The target is PBS lyase from Burkholderiaceae: MTRHYPPTSRHALTTALEHPDASLRLAAALGAGTAPDPGQITLLVKRCGVEPDFFVRDMLTWALTRHTQDLTLPLLLDELRSPLAQARSQALHTLSKIGDPATWSAITSGHLHDPDPEVARTAWRTAAGLVPTWQRAALARELVRELGRGDKDLKRSLSRALLMLGDDAMAPLVAAAARHTDPAVRVHACASLRLIADPESAFVLDPADAWRAGAPLPDADEQAG

The starting nanobody: EVQLLESGGGEVQPGGSLRLSCAASGFTVGDSRMHWYRQAPGKQREWVSTIFKTGDTVYASSVKGRFTISRDNAKNTLYLQMSSLRAEDTAVYYCAKRDHKPSTSEFRTYWGQGTLVTVKP

The two are predicted to dock like this:
Amino acid sequence: MTRHYPPTSRHALTTALEHPDASLRLAAALGAGTAPDPGQITLLVKRCGVEPDFFVRDMLTWALTRHTQDLTLPLLLDELRSPLAQARSQALHTLSKIGDPATWSAITSGHLHDPDPEVARTAWRTAAGLVPTWQRAALARELVRELGRGDKDLKRSLSRALLMLGDDAMAPLVAAAARHTDPAVRVHACASLRLIADPESAFVLDPADAWRAGAPLPDADEQAG
Amino acid sequence: EVQLLESGGGEVQPGGSLRLSCAASGFTVGDSRMHWYRQAPGKQREWVSTIFKTGDTVYASSVKGRFTISRDNAKNTLYLQMSSLRAEDTAVYYCAKRDHKPSTSEFRTYWGQGTLVTVKP
Repeated sequence: MTRHYPPTSRHALTTALEHPDASLRLAAALGAGTAPDPGQITLLVKRCGVEPDFFVRDMLTWALTRHTQDLTLPLLLDELRSPLAQARSQALHTLSKIGDPATWSAITSGHLHDPDPEVARTAWRTAAGLVPTWQRAALARELVRELGRGDKDLKRSLSRALLMLGDDAMAPLVAAAARHTDPAVRVHACASLRLIADPESAFVLDPADAWRAGAPLPDADEQAG
Repeated sequence: EVQLLESGGGEVQPGGSLRLSCAASGFTVGDSRMHWYRQAPGKQREWVSTIFKTGDTVYASSVKGRFTISRDNAKNTLYLQMSSLRAEDTAVYYCAKRDHKPSTSEFRTYWGQGTLVTVKP
């Protein structure tokens, strides 16, 4: 049976995007991006917030990038204030794919420090890619407040965003590595500095970086890198 | 053309000191991220230290407190002052320049040819 993409009505697209089979939802999103219809933009944006399948969400983002930016950007900017965490993170992700520098100002401190880790990590990457040169140092200071947060994958995401800021991340990272009271923050700051210094290296959280003057040293061979 | 030439390597006793130099041409050392790497026999190349364009410095944990990276912008030269040397510091030491493409994770690295440091009992 041959399916036609996209449907000609908003009801038909809604039905296809709500199908229990992720493959059929994926095909609906593909169809909407292949033949862009301005009447479908709100449905695509809203579906991003509730879609459980990663590949379907990625297709929805692609589909939105196929529509006129004058029509999609206002809806995406409104979505940054959604009470649904996934709606906020998907809107940030789509803004990163559009890459319009004018959207930089819509990314707030609230996004960067969002209690939902997927919103926060998406905001870090999106902000680092959009930030104007003269605001990189200020963004770096905001991001450094997130050091020590979460598991290794979340920590890597922050360090990758700081890497994108380059030299502008150095002052706050050096300060955190040297003087922060929390050993987990010192370790993460050191790992971030190493990643910036050597971007091809593996991301390593080395417990030896937590040692301060006067603390007992681990085995000397363990301190040798 | 970017060129990096290391010098100052040699043989030294444990606990001893050496100063490595890297003469740079084709760019200004003070305007770039500059690095020292090392490669021990049979091992992968290992990052040692970086001096950023801002002048901030970072060190691998294995050398922190014993090595100091610095630069002289008037001589366009990078330095690595090594002290309290240990057998595990034996390696070929490389100077490197890294250009970062802003707002990306992309970079290009230029390497010198290396200078050998041997720490013997």

All structures and binding effects here were computed, so experiments might tell a different story.

The first candidate made two binder edits, F52I and F107Y. Our model suggested that they greatly hindered recognition of the target. F52 in CDR2 had rested against target M170, I196 and A197, and F107 in CDR3 against target P199. The variant could not be placed reliably. Isoleucine may have covered that hydrophobic patch less well than a ring, but the edits were not separated.

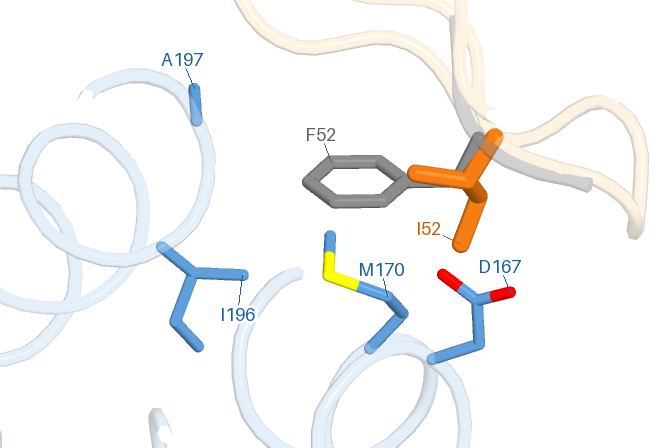
F52I laid onto the earlier pose, with the old side chain gray, the new one orange, and target D167, M170, I196 and A197 blue. These views use one predicted model apiece and draw its polar contacts as dashes; the text counts only contacts that most of the models share.

Summary for T54S with S105E: a predicted improvement on the start. Binder S105 had hydrogen-bonded to target R160, whereas E105 formed a salt bridge with it and reached L163, plausibly thanks to its charge and length. Binder S54 met target P172 where T54 had only grazed M170, and binder H100 gained a hydrogen bond to the L163 backbone. This became the working design.

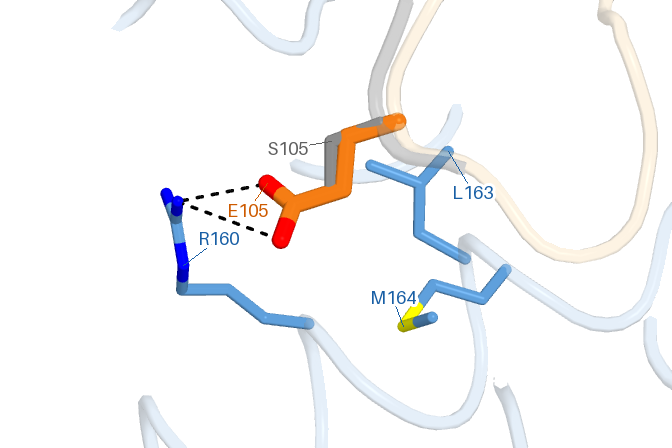
S105E beside target R160, L163 and M164.

For the E105R and F107Y variant, the interface was predicted to bind worse. The salt bridge to target R160 disappeared, as one might expect with two arginines facing each other, and binder H100 lost its hold on target L163 and M164. Y107 simply kept the contact with target P199. Neither edit was kept.

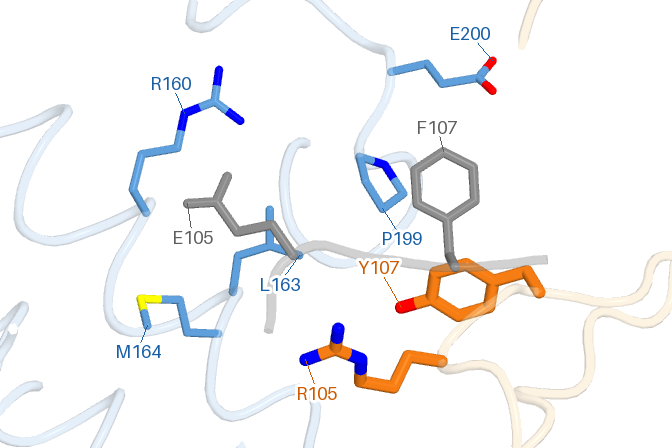
F107Y and E105R with target R160, L163, M164, P199 and E200.

Under S103G and F107Y, modelled binding was better. G103 gave up serine's contacts with target G129 and R136 but kept the backbone hydrogen bond to M164. Y107 stayed against target P199 and this time hydrogen-bonded to E200, while binder R98 traded its salt bridge with target D198 for contact with P199. The new hydroxyl, a more flexible loop or both may have helped. Both edits joined the working design.

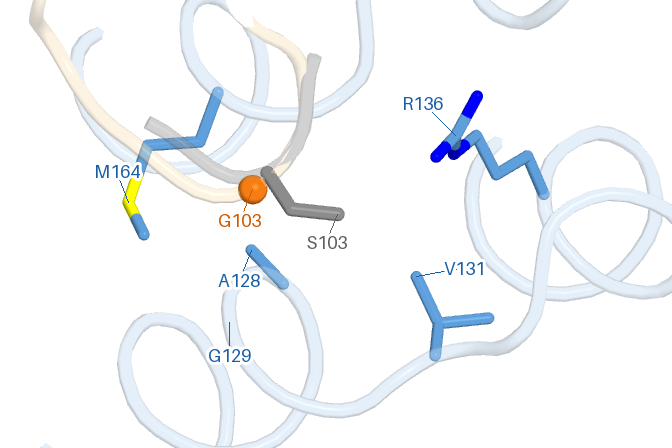
S103G near target G129, R136 and M164.

The way I saw it, R33Y with Y107R was a large loss for predicted binding, and it left no trustworthy pose. Binder R33 in CDR1 had formed a salt bridge with target D167 and a hydrogen bond to the I196 backbone. Tyrosine could not supply that charge, and arginine at 107 removed the ring lying against target P199. Either could have mattered.

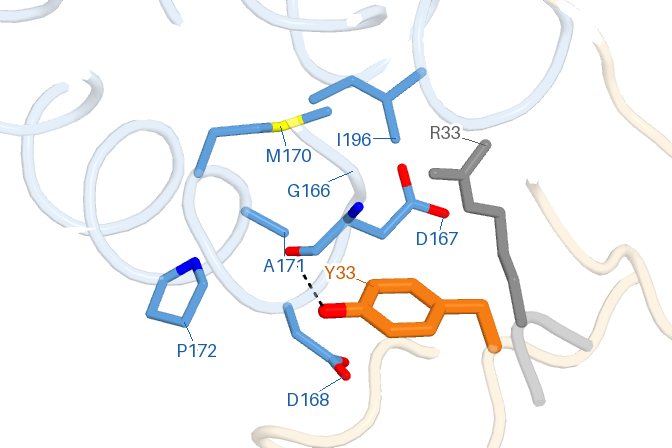
R33Y among target D167, D168, M170 and I196.

Our model suggested that S54V with E105W severely hindered recognition. Binder S54 had touched target P172, and E105 had paired with target R160. With no dependable placement to inspect, I could only infer that losing the charge pair, or adding bulk at either site, was costly.

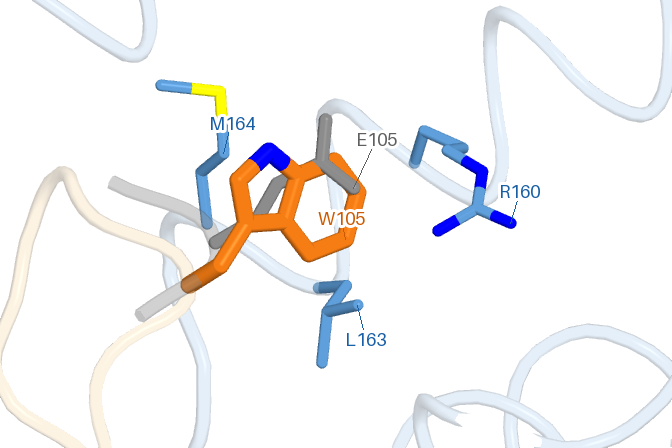
E105W with target R160, L163 and M164.

Summary for T50W with K53N: a major predicted setback, with the binder's position left uncertain. Binder T50 had sat against target A197, where tryptophan may not have had room. Asparagine also removed the positive charge through which binder K53 had paired with target D168.

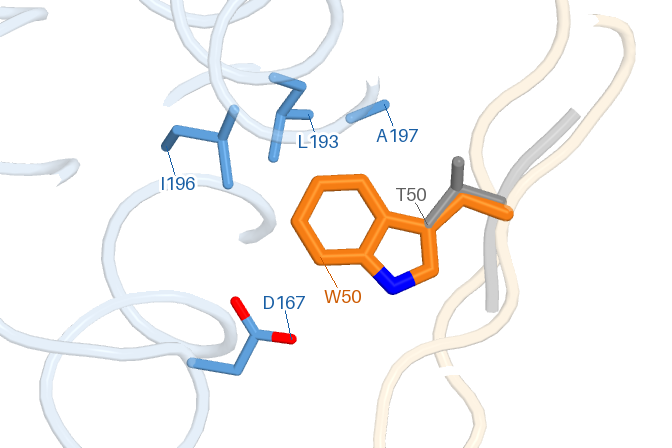
T50W near target D167, L193, I196 and A197.

For the F52Y and P102F variant, the interface was computed to bind far worse, and no convincing complex emerged. Binder F52 had nestled among target D167, A171, L193, I196 and A197, a mostly nonpolar setting that might not accommodate a hydroxyl. P102 had only brushed target R136 and M164, but replacing a proline could have reshaped CDR3.

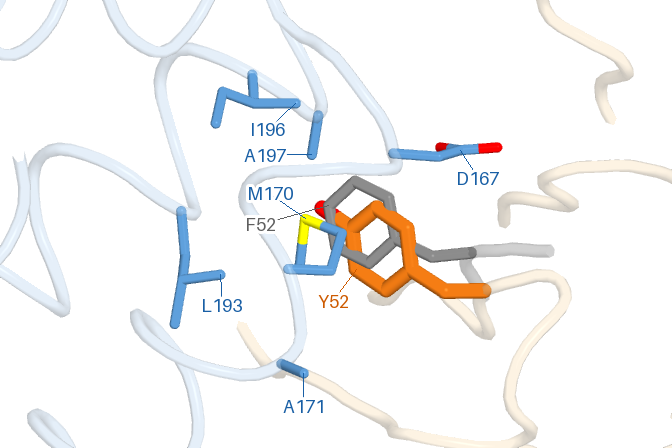
F52Y among target D167, A171, L193, I196 and A197.

Under R33K and Y107M, expected binding was far worse. K33 preserved the salt bridge to target D167 but missed the I196 backbone, suggesting that arginine's branched tip offered more than charge. M107 retained target P199 but lost E200. Binder R98 also lost its hydrogen bond to the target A197 backbone, and regaining its salt bridge with target D198 evidently did not compensate.

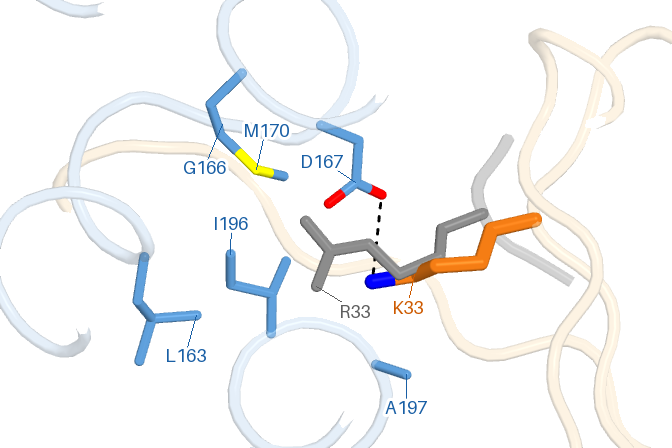
R33K beside target D167, M170, I196 and A197.

As I read the prediction, T50Y with P102I was a heavy loss for binding. The pose was too uncertain to show new contacts. A large ring at binder position 50 may have crowded target A197, though the loss of proline's constraint on CDR3 was another possible cause.

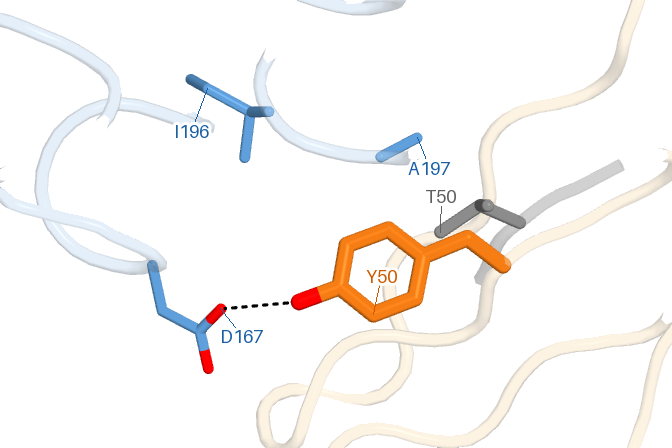
T50Y with target D167, I196 and A197.

Our model suggested that P102M with E105Y hindered recognition. M102 made fuller contact with target R136 and reached G166, while Y105 lay against target R160, L163 and M164. Binder R98 recovered its salt bridge to target D198, but the one from position 105 to R160 was gone. That charge pair may have been worth more than the added packing.

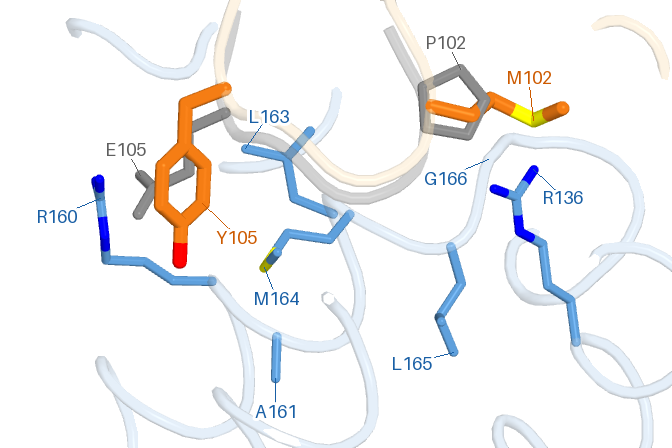
E105Y and P102M near target R136, R160, L163, M164 and G166.

Summary for R33Y with K53W: a large setback in the model. Y33 still touched target D167 but had neither the salt bridge nor the hydrogen bond to I196. W53 found no lasting partner in place of target D168. Both neighbouring aspartates had lost a positive counterpart, which seemed the likeliest explanation.

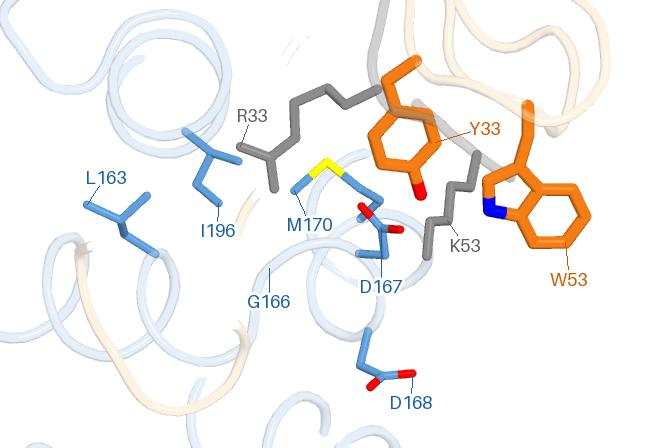
R33Y and K53W with target D167, D168, M170 and I196.

For the R33F and V58T variant, the interface was predicted to bind much worse, and the binder moved on the target. F33 remained against target D167 without arginine's polar bonds, and T58 only skimmed target L193, which valine had contacted properly. This fitted a need for arginine at 33, although that position was never edited alone.

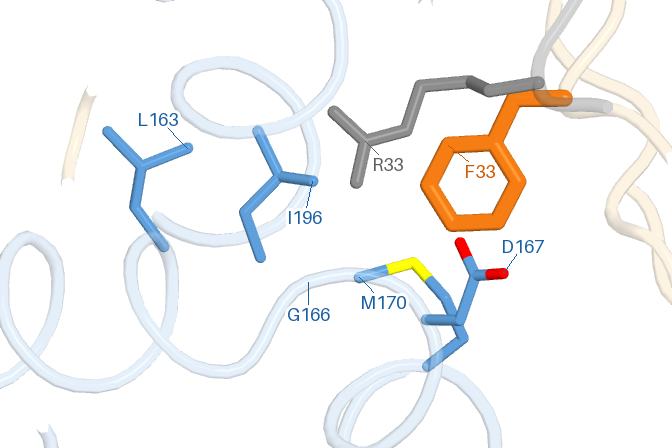
R33F near target D167, M170 and I196.

Under D56W and T104A, computed binding was far worse. Binder D56 had touched target A175, whereas W56 spread across V174, A177, A178 and L193 in a shifted pose. Meanwhile binder H35 lost target A197, and binder Y37 lost target D198. A104 gave up only a faint contact with target M164. The larger ring may have gained its contacts by pulling the binder away from more useful ones.

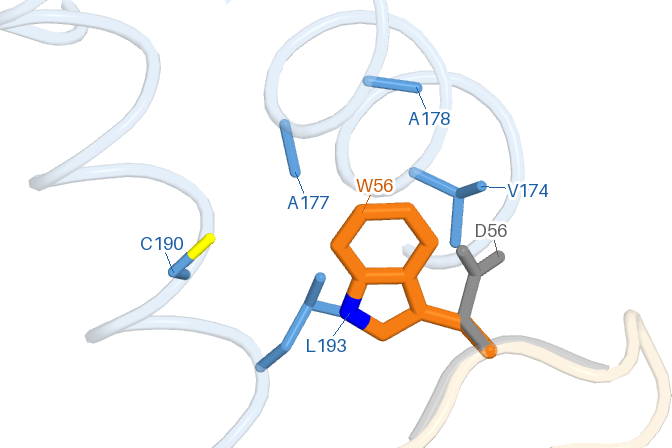
D56W with target V174, A177, A178 and L193, the old binder laid onto the new pose.

The way I saw it, G103S with Y107R was a large loss for modelled binding. The binder shifted, S103 lacked the backbone hydrogen bond to target M164, and R107 lost target E200 and scarcely reached P199. Serine at 103 had made that backbone bond in earlier designs, so I suspected the missing ring at 107 more, though this pair could not settle it.

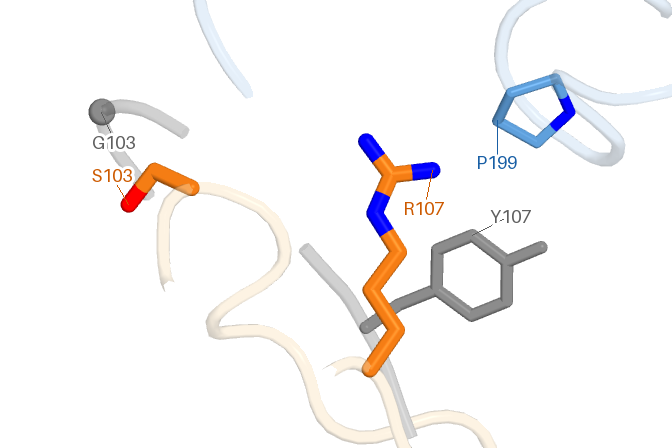
Y107R and G103S with target P199, the old binder laid onto the new pose.

The best overall was the working design carrying T54S, S103G, S105E and F107Y. It was predicted to bind far better than the start, with moderate confidence in its interface.

Its sequence: EVQLLESGGGEVQPGGSLRLSCAASGFTVGDSRMHWYRQAPGKQREWVSTIFKSGDTVYASSVKGRFTISRDNAKNTLYLQMSSLRAEDTAVYYCAKRDHKPGTEEYRTYWGQGTLVTVKP

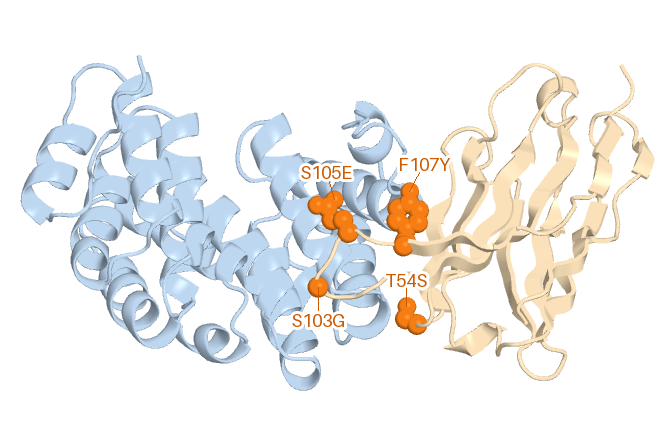
The final complex, with the target pale blue, the binder pale orange and side chains that differ from the start as orange spheres.

Because edits came in pairs, the preferences at single positions remain inferences. The predictions favored matched charges: binder R33 at target D167 and the I196 backbone, K53 at target D168, and E105 at target R160. They favored a largely nonpolar centre, with binder F52, V58 and a compact T50 covering target L193, I196 and A197. Beside it, the unedited binder residues H35, Y37, W47 and R98 held the target's A197 to P199 stretch. At the edges, the best combination had a small S54 by target P172, G103 bonding through its backbone to target M164, and Y107 offering a ring to target P199 and a hydrogen bond to E200.

The predictions disfavored candidates that replaced R33, even with lysine, removed the acid at 105, altered F52 or P102, dropped the ring at 107, or put large aromatics at 50 or 56. Extra packing did not rescue candidates that gave up established salt bridges or hydrogen bonds.